Scientist: The site's landmark is a tyrosine, set in a loop between a proline and a pair of glutamates. It belongs to our target, ATP phosphoribosyltransferase from Aspergillaceae: MSTSSAGPERYKLIFFVPLEHVEQCKEAVFATGAGCFPGGKYTKCCFQTQGQGQFLPSGGANPAIGAVGQLERVEEMKVEVMCVGRSIMLDAVRELIKAHPYEEVAYEVYRMEEV

The starting binder is a nanobody: DVQLVESGGGLVQPGGSLRLSCAASESTLGKYGMAWYRQGPGEQRELVAVIKSSGNTVYADSVKGRFTISRDNAKNMVYLLMSNLRPEDTAVYYCNRQKGSPWGQGTQVTVSS

In silico complex, binder last:
Amino acid sequence: MSTSSAGPERYKLIFFVPLEHVEQCKEAVFATGAGCFPGGKYTKCCFQTQGQGQFLPSGGANPAIGAVGQLERVEEMKVEVMCVGRSIMLDAVRELIKAHPYEEVAYEVYRMEEV
Amino acid sequence: DVQLVESGGGLVQPGGSLRLSCAASESTLGKYGMAWYRQGPGEQRELVAVIKSSGNTVYADSVKGRFTISRDNAKNMVYLLMSNLRPEDTAVYYCNRQKGSPWGQGTQVTVSS
Repeated sequence: MSTSSAGPERYKLIFFVPLEHVEQCKEAVFATGAGCFPGGKYTKCCFQTQGQGQFLPSGGANPAIGAVGQLERVEEMKVEVMCVGRSIMLDAVRELIKAHPYEEVAYEVYRMEEV
Repeated sequence: DVQLVESGGGLVQPGGSLRLSCAASESTLGKYGMAWYRQGPGEQRELVAVIKSSGNTVYADSVKGRFTISRDNAKNMVYLLMSNLRPEDTAVYYCNRQKGSPWGQGTQVTVSS
């Protein structure tokens, strides 16, 4: 089997951010090259959905909002961005964390199947 | 619990400036991010400015370039310098740690000609 090439791995970066800070986080993420489809015809691509996050801070927690023992509900934007290549994905996570208003940033990274 | 007392609000004309102050009862500023929030008439409380424990600052899109958050850990104070104020900045302003501490009474900012 030839080993001449394989396409770069693709990742889905998903993060959650208060509505008033979503554009700054998107800008930081896009500046790394995230959200660019192969072929270069579409850039700054994402899907976003407004929703309500929920958490219960427990003993020892340092929540960004709310109080220990009290269920909190917050309006957030869920943002999904494709990253082509591991280096872009790692850079996007790093820049997201810098731009995000919270000390502990809610984000997930999934590796996409080649189909 | 830490107690936070906001001050420095008032009536100001569009384009004006104000500096809000937040006094903390404990020396907690160096260990936690501190933030300013605001709540306008009939609106939900929104996160306006953050100074993280690292010293990094983050601002809501609507105030970026006009507001500056800062802190003085020696005095247990957090500040919000507001410049080029607009009518939509009218709100009660609150400071808090990003750890669900009890809210203070806030300080009213009114931007009106």

How does it sit?

Colleague: CDR2, CDR3 and nearby framework residues meet the target's loop from His100 to Glu103 and a patch around its Glu20. Numbering is sequential, not an antibody scheme. Every structure and binding effect here is computed, and none is measured.

Scientist: Suppose someone swaps in S53T+K99R. Is that an upgrade for binding?

Colleague: Yes, a predicted upgrade. In CDR2, Thr53 keeps serine's hydrogen bonds to target Glu103 and adds packing against it. In CDR3, Lys99 has no lasting contact, whereas Arg99 lies against target Phe55 and Tyr102, aromatic partners that suit its flat guanidinium group. Either edit could be responsible, and both enter the parent sequence.

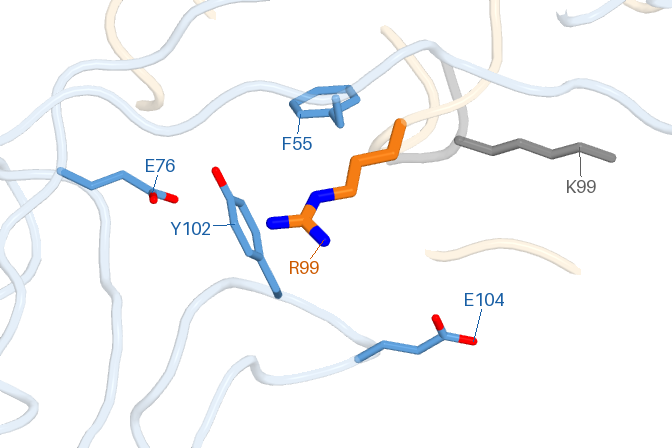
K99R near target Phe55, Tyr102 and Glu104, with the old binder overlaid on the new pose, the old side chain gray, the new one orange and target residues blue. Each close-up shows one of several predicted models, with close polar atoms joined by dashes; the text follows the consensus of the predictions, so the two can differ.

Scientist: How would binding shift if the binder took on Y59L?

Colleague: It would probably not shift. This CDR2 position hydrogen-bonds to target Gln24 through its backbone, which leucine does just as tyrosine does. The parent sequence keeps Tyr59.

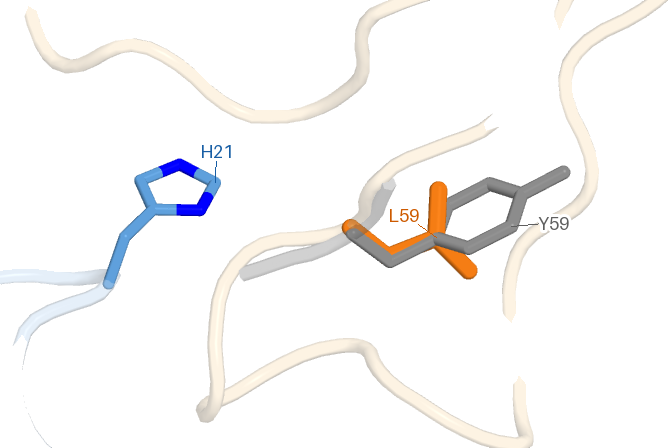
Y59L beside target His21.

Scientist: Is binding preserved, improved or reduced following G33N?

Colleague: Sharply reduced, by prediction. Gly33 in CDR1 only grazes target Glu103, and with asparagine there is no reliable bound pose. The space may be too tight for an amide side chain.

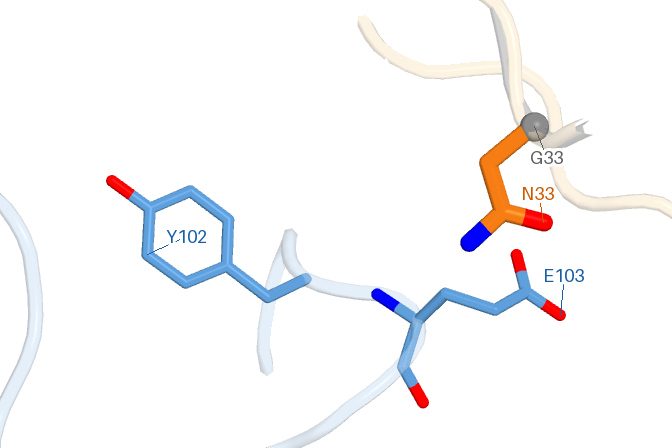
G33N overlaid on the parent's pose, near target Tyr102 and Glu103.

Scientist: Is binding enhanced by Q98D?

Colleague: Yes, it is predicted to be. Gln98 in CDR3 hydrogen-bonds to the backbone of target Pro101 and Glu103 and rests against Tyr102. Aspartate keeps only the Glu103 bond and brings a like charge near that residue, so the contacts don't explain the gain. Asp98 joins the parent sequence.

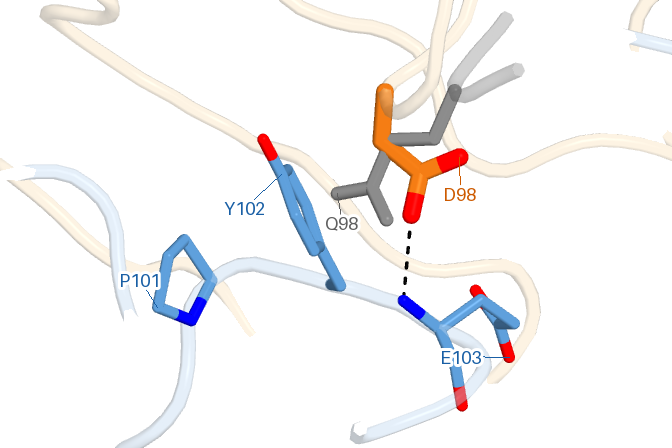
Q98D with target Pro101, Tyr102 and Glu103.

Scientist: True or false: T53R+R99H makes it a weaker binder.

Colleague: True, much weaker in the model. Arg53 trades threonine's side-chain hydrogen bond for a salt bridge with target Glu103. His99, however, loses arginine's packing on target Phe55 and Tyr102 and its bond to the Glu104 backbone. The pose moves, and framework Leu47 loses contacts with target Glu20 and His21. The salt bridge apparently cannot cover those losses.

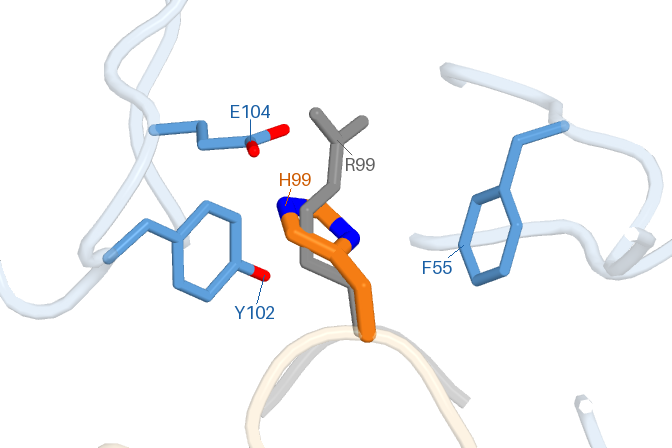
R99H with target Phe55, Tyr102 and Glu104.

Scientist: Would swapping in G100R be an upgrade?

Colleague: No, a large predicted downgrade. Gly100 in CDR3 brushes target Pro57 and Glu72, and arginine merely brushes Pro57 and Ser58. Binder Arg99 gains a salt bridge to target Glu72, but binder Asp98 loses its bond to the Glu103 backbone, which suggests a disturbed CDR3.

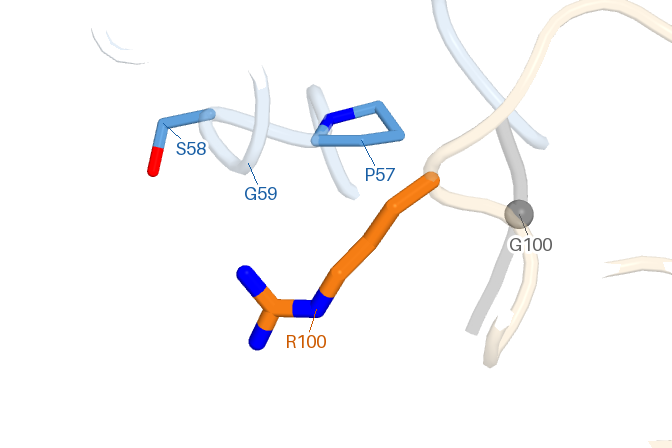
G100R near target Pro57, Ser58 and Gly59, with the old binder overlaid on the new pose.

Scientist: How would binding shift with G33S+R99G?

Colleague: It would likely weaken greatly, and no dependable pose emerges. Serine puts a polar group where the binder skims target Glu103, while glycine removes the side chain lying against target Phe55 and Tyr102. Either could do the damage.

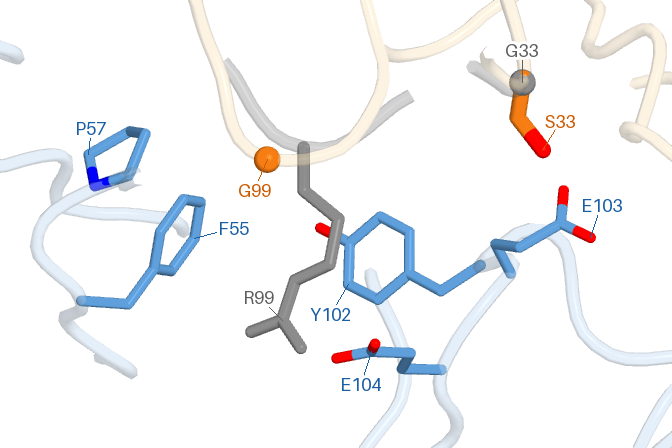
G33S+R99G overlaid on the parent's pose, near target Phe55, Tyr102 and Glu103.

Scientist: Does Y32I+D98Y preserve, improve or reduce binding?

Colleague: It reduces predicted binding. Position 32 in CDR1 has no stable contact either way. Tyr98 packs against target Tyr102 and Glu103 but gives up aspartate's bond to the Glu103 backbone, and the pose shifts. That bond may be worth more than the packing, though Ile32 could also alter CDR1.

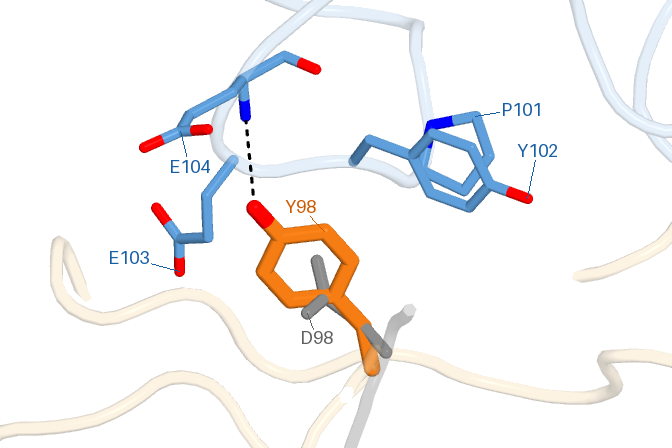
D98Y with target Pro101, Tyr102, Glu103 and Glu104.

Scientist: Is binding enhanced by R99V+S101K?

Colleague: No, it is expected to be severely diminished, with no trustworthy pose. Valine lacks arginine's reach toward target Phe55 and Tyr102 and its hydrogen-bonding tip. Lysine adds a long charged chain to CDR3 where Ser101 scarcely meets target Pro57 and Glu72. Their effects can't be separated.

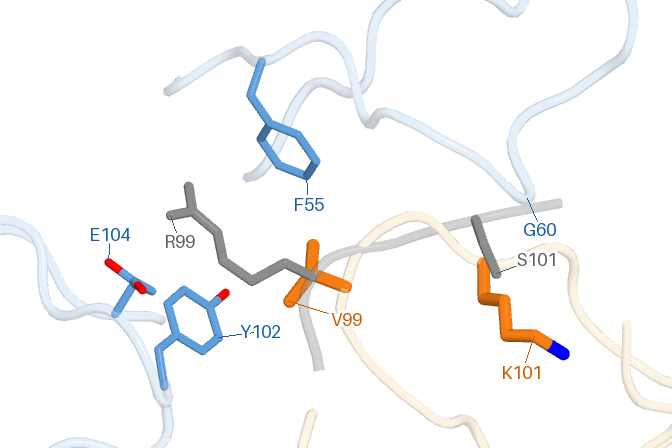
R99V+S101K with target Phe55, Gly60, Tyr102 and Glu104.

Scientist: True or false: G100Y weakens binding.

Colleague: False; predicted binding barely shifts. Tyrosine swaps glycine's faint contact with target Pro57 and Glu72 for a faint one with Ala61. Bulk alone therefore seems not to explain the arginine result here. The parent sequence keeps Gly100.

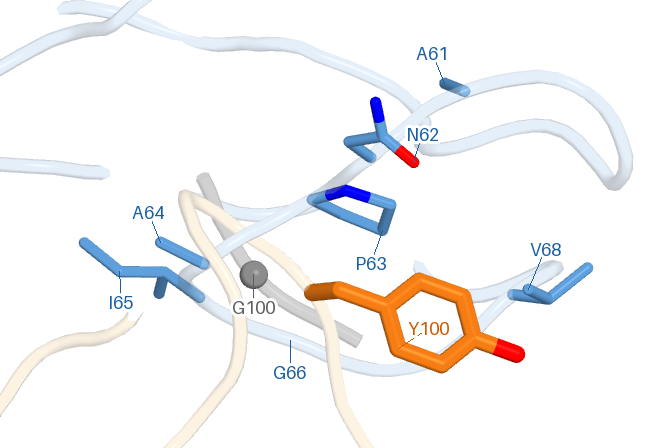
G100Y beside the target stretch from Ala61 to Gly66.

Scientist: Suppose K52D goes in. An upgrade?

Colleague: No, a steep predicted downgrade, without a credible pose. Lys52 in CDR2 hydrogen-bonds to the backbone of target Ile97 and His100, at the end of a helix. Exposed carbonyls there suit a positive amine, whereas aspartate is short, negative and unable to donate those bonds.

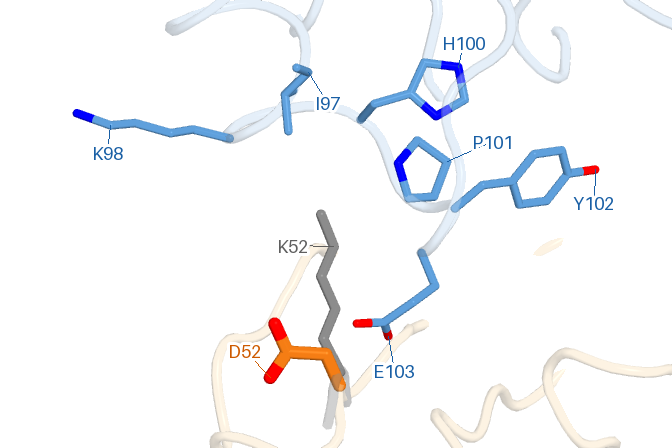
K52D overlaid on the parent's pose, near target Ile97, His100 and Glu103.

Scientist: How would binding shift if the binder took on G33A+S101G?

Colleague: It would probably strengthen a great deal. Ala33 packs against target Glu103, which glycine only grazes, so a methyl seems to fit where asparagine does not. Gly101, like serine, hardly touches target Pro57 and Glu72, but may let CDR3 settle differently. Binder Asp98 now packs against target Tyr102, and binder Asp61 against Gln24. The credit can't be divided, and both edits enter the parent sequence.

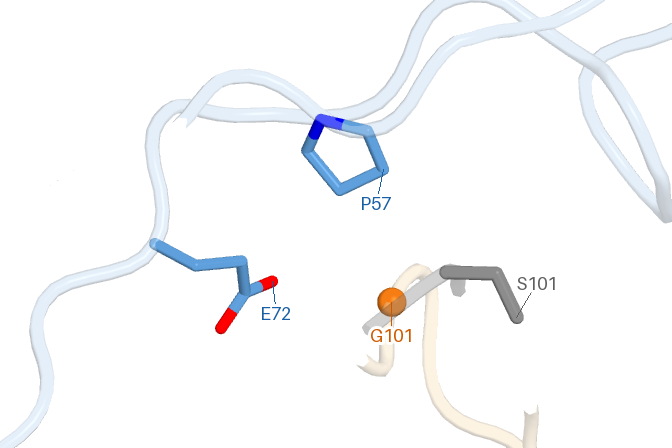
S101G with target Pro57 and Glu72.

Scientist: Is binding preserved, improved or reduced following R97L+D98S?

Colleague: Heavily reduced, the model says. In CDR3, Leu97 exchanges arginine's bond to the target Ser58 backbone for packing on Asn62 and Ile65. Ser98 loses aspartate's bond to the target Glu103 backbone and its packing on Tyr102. Framework Trp103 also loses its bond to target Glu72. The new nonpolar contacts seem a poor replacement.

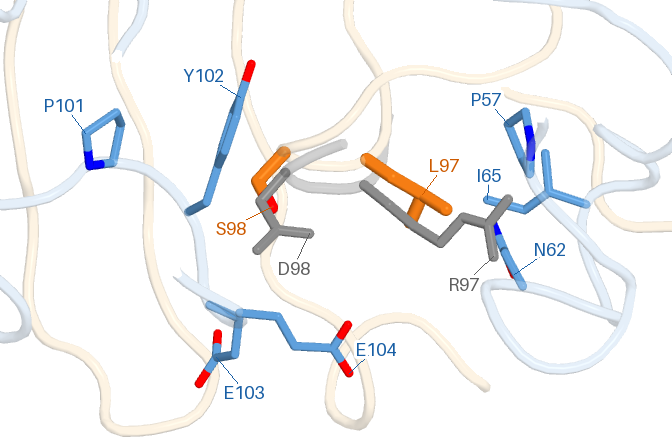
R97L+D98S with target Asn62, Ile65, Tyr102 and Glu103.

Scientist: Is binding enhanced by V58I+R99F?

Colleague: No, it is predicted to fall drastically, and the pose is uncertain. Val58 in CDR2 sits against target His100 and Pro101, where isoleucine might crowd. Phenylalanine could in principle suit target Phe55 and Tyr102, but it cannot make arginine's bond to the Glu104 backbone. Neither edit is isolated.

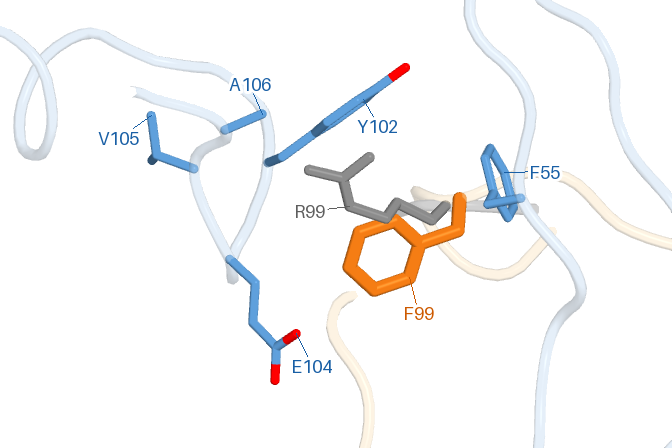
R99F with target Phe55, Tyr102 and Glu104.

Scientist: True or false: D98R+R99M makes it a weaker binder.

Colleague: True, far weaker by prediction, with no convincing pose. Arg98 might seem a match for target Glu103, but it replaces a short side chain bonded to that residue's backbone. Met99 keeps length but lacks the guanidinium that serves target Phe55, Tyr102 and Glu104. Moving the positive charge one place along apparently doesn't compensate.

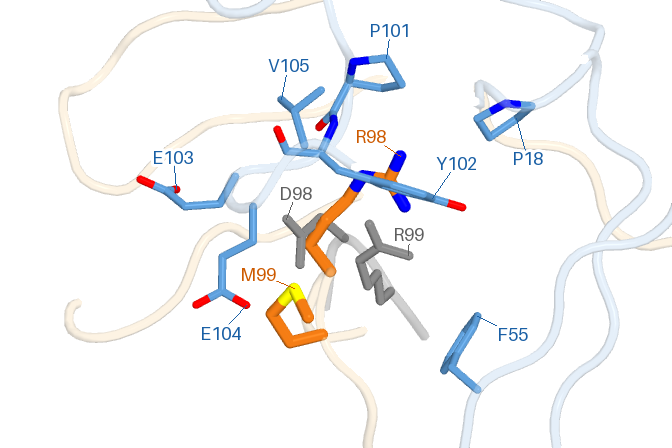
D98R+R99M overlaid on the parent's pose, near target Phe55, Tyr102, Glu103 and Glu104.

Scientist: Would swapping in G100L+P102A be an upgrade?

Colleague: No, a major computed downgrade. Leu100, like glycine, only skims target Pro57 and Glu72, and CDR3 position 102 has no lasting contact before or after. Yet binder Asp98 loses its hold on target Tyr102 and Glu103, and framework Val2 leaves target Ile65. A change in loop shape is a plausible cause.

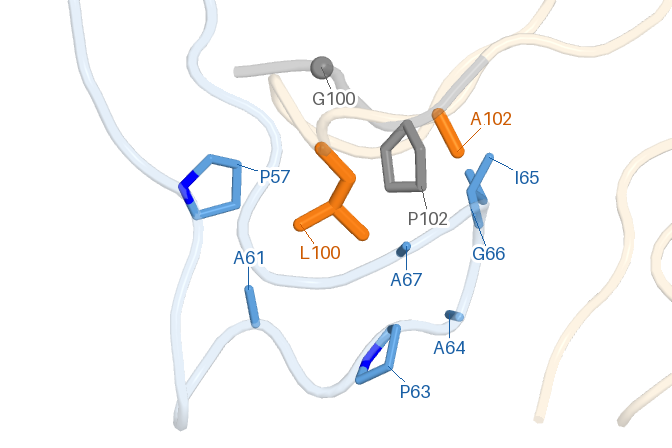
G100L+P102A near target Pro57, Ala61 and Ile65.

Scientist: How would binding shift with G100S+G101S?

Colleague: It would likely weaken substantially. Both serines lose the glycines' light contact with target Pro57 and Glu72, and the pose moves. Again binder Asp98 parts from target Tyr102 and Glu103, and binder Val2 from Ile65. Glycine's flexibility may help this turn position its neighbors.

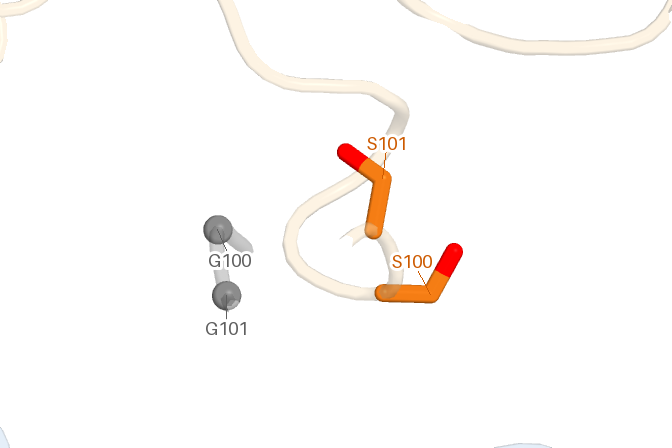
G100S+G101S, with the old binder overlaid on the new pose and no target residue near enough to draw.

Scientist: Does K52S preserve, improve or reduce binding?

Colleague: It greatly reduces predicted binding, leaving no reliable pose. Serine is neutral and probably too short to reach the backbone of target Ile97 and His100. So aspartate's negative charge is unlikely to be the whole problem here; lysine itself seems needed.

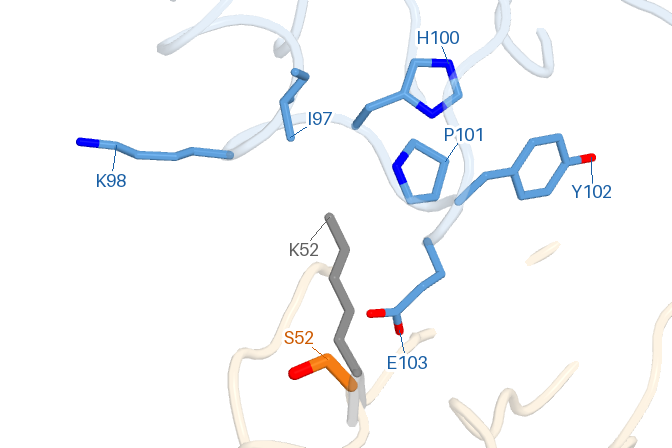
K52S overlaid on the parent's pose, near target Ile97, His100 and Glu103.

Scientist: Which design comes out best overall?

Colleague: The one carrying G33A+S53T+Q98D+K99R+S101G, with a confidently modelled interface and far better predicted binding than the start: DVQLVESGGGLVQPGGSLRLSCAASESTLGKYAMAWYRQGPGEQRELVAVIKTSGNTVYADSVKGRFTISRDNAKNMVYLLMSNLRPEDTAVYYCNRDRGGPWGQGTQVTVSS

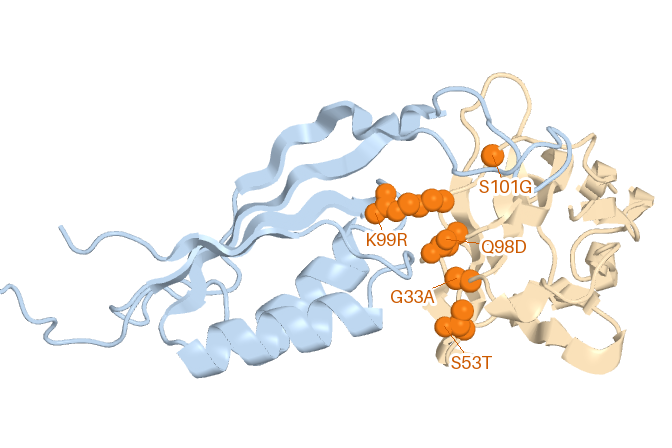
The whole final complex, with the target pale blue, the binder pale orange and side chains that differ from the start as orange spheres.

Scientist: So what does this target want from a binder?

Colleague: The predictions favor a close fit to its stretch from Ile97 to Glu104, especially the backbone. On the binder, that means lysine at 52 for the carbonyls at the helix end, aspartate at 98 for the target Glu103 backbone, and arginine at 99 for target Phe55, Tyr102 and Glu104. Every design that replaces Arg99 fares far worse, though each carries a second edit.

They also favor compact Ala33 and Thr53 against target Glu103, and glycine at 101, each introduced as part of a pair. Binder Leu47, Val50 and Val58 provide nonpolar packing around target Pro101, while Arg97 and Trp103 bond to target Ser58 and Glu72. Position 59 accepts leucine, and 100 accepts tyrosine, at least beside Ser101.

They argue against asparagine at 33, short residues at 52, arginine at 100, and adding a salt bridge or nonpolar contact at the cost of hydrogen bonds to the target's backbone.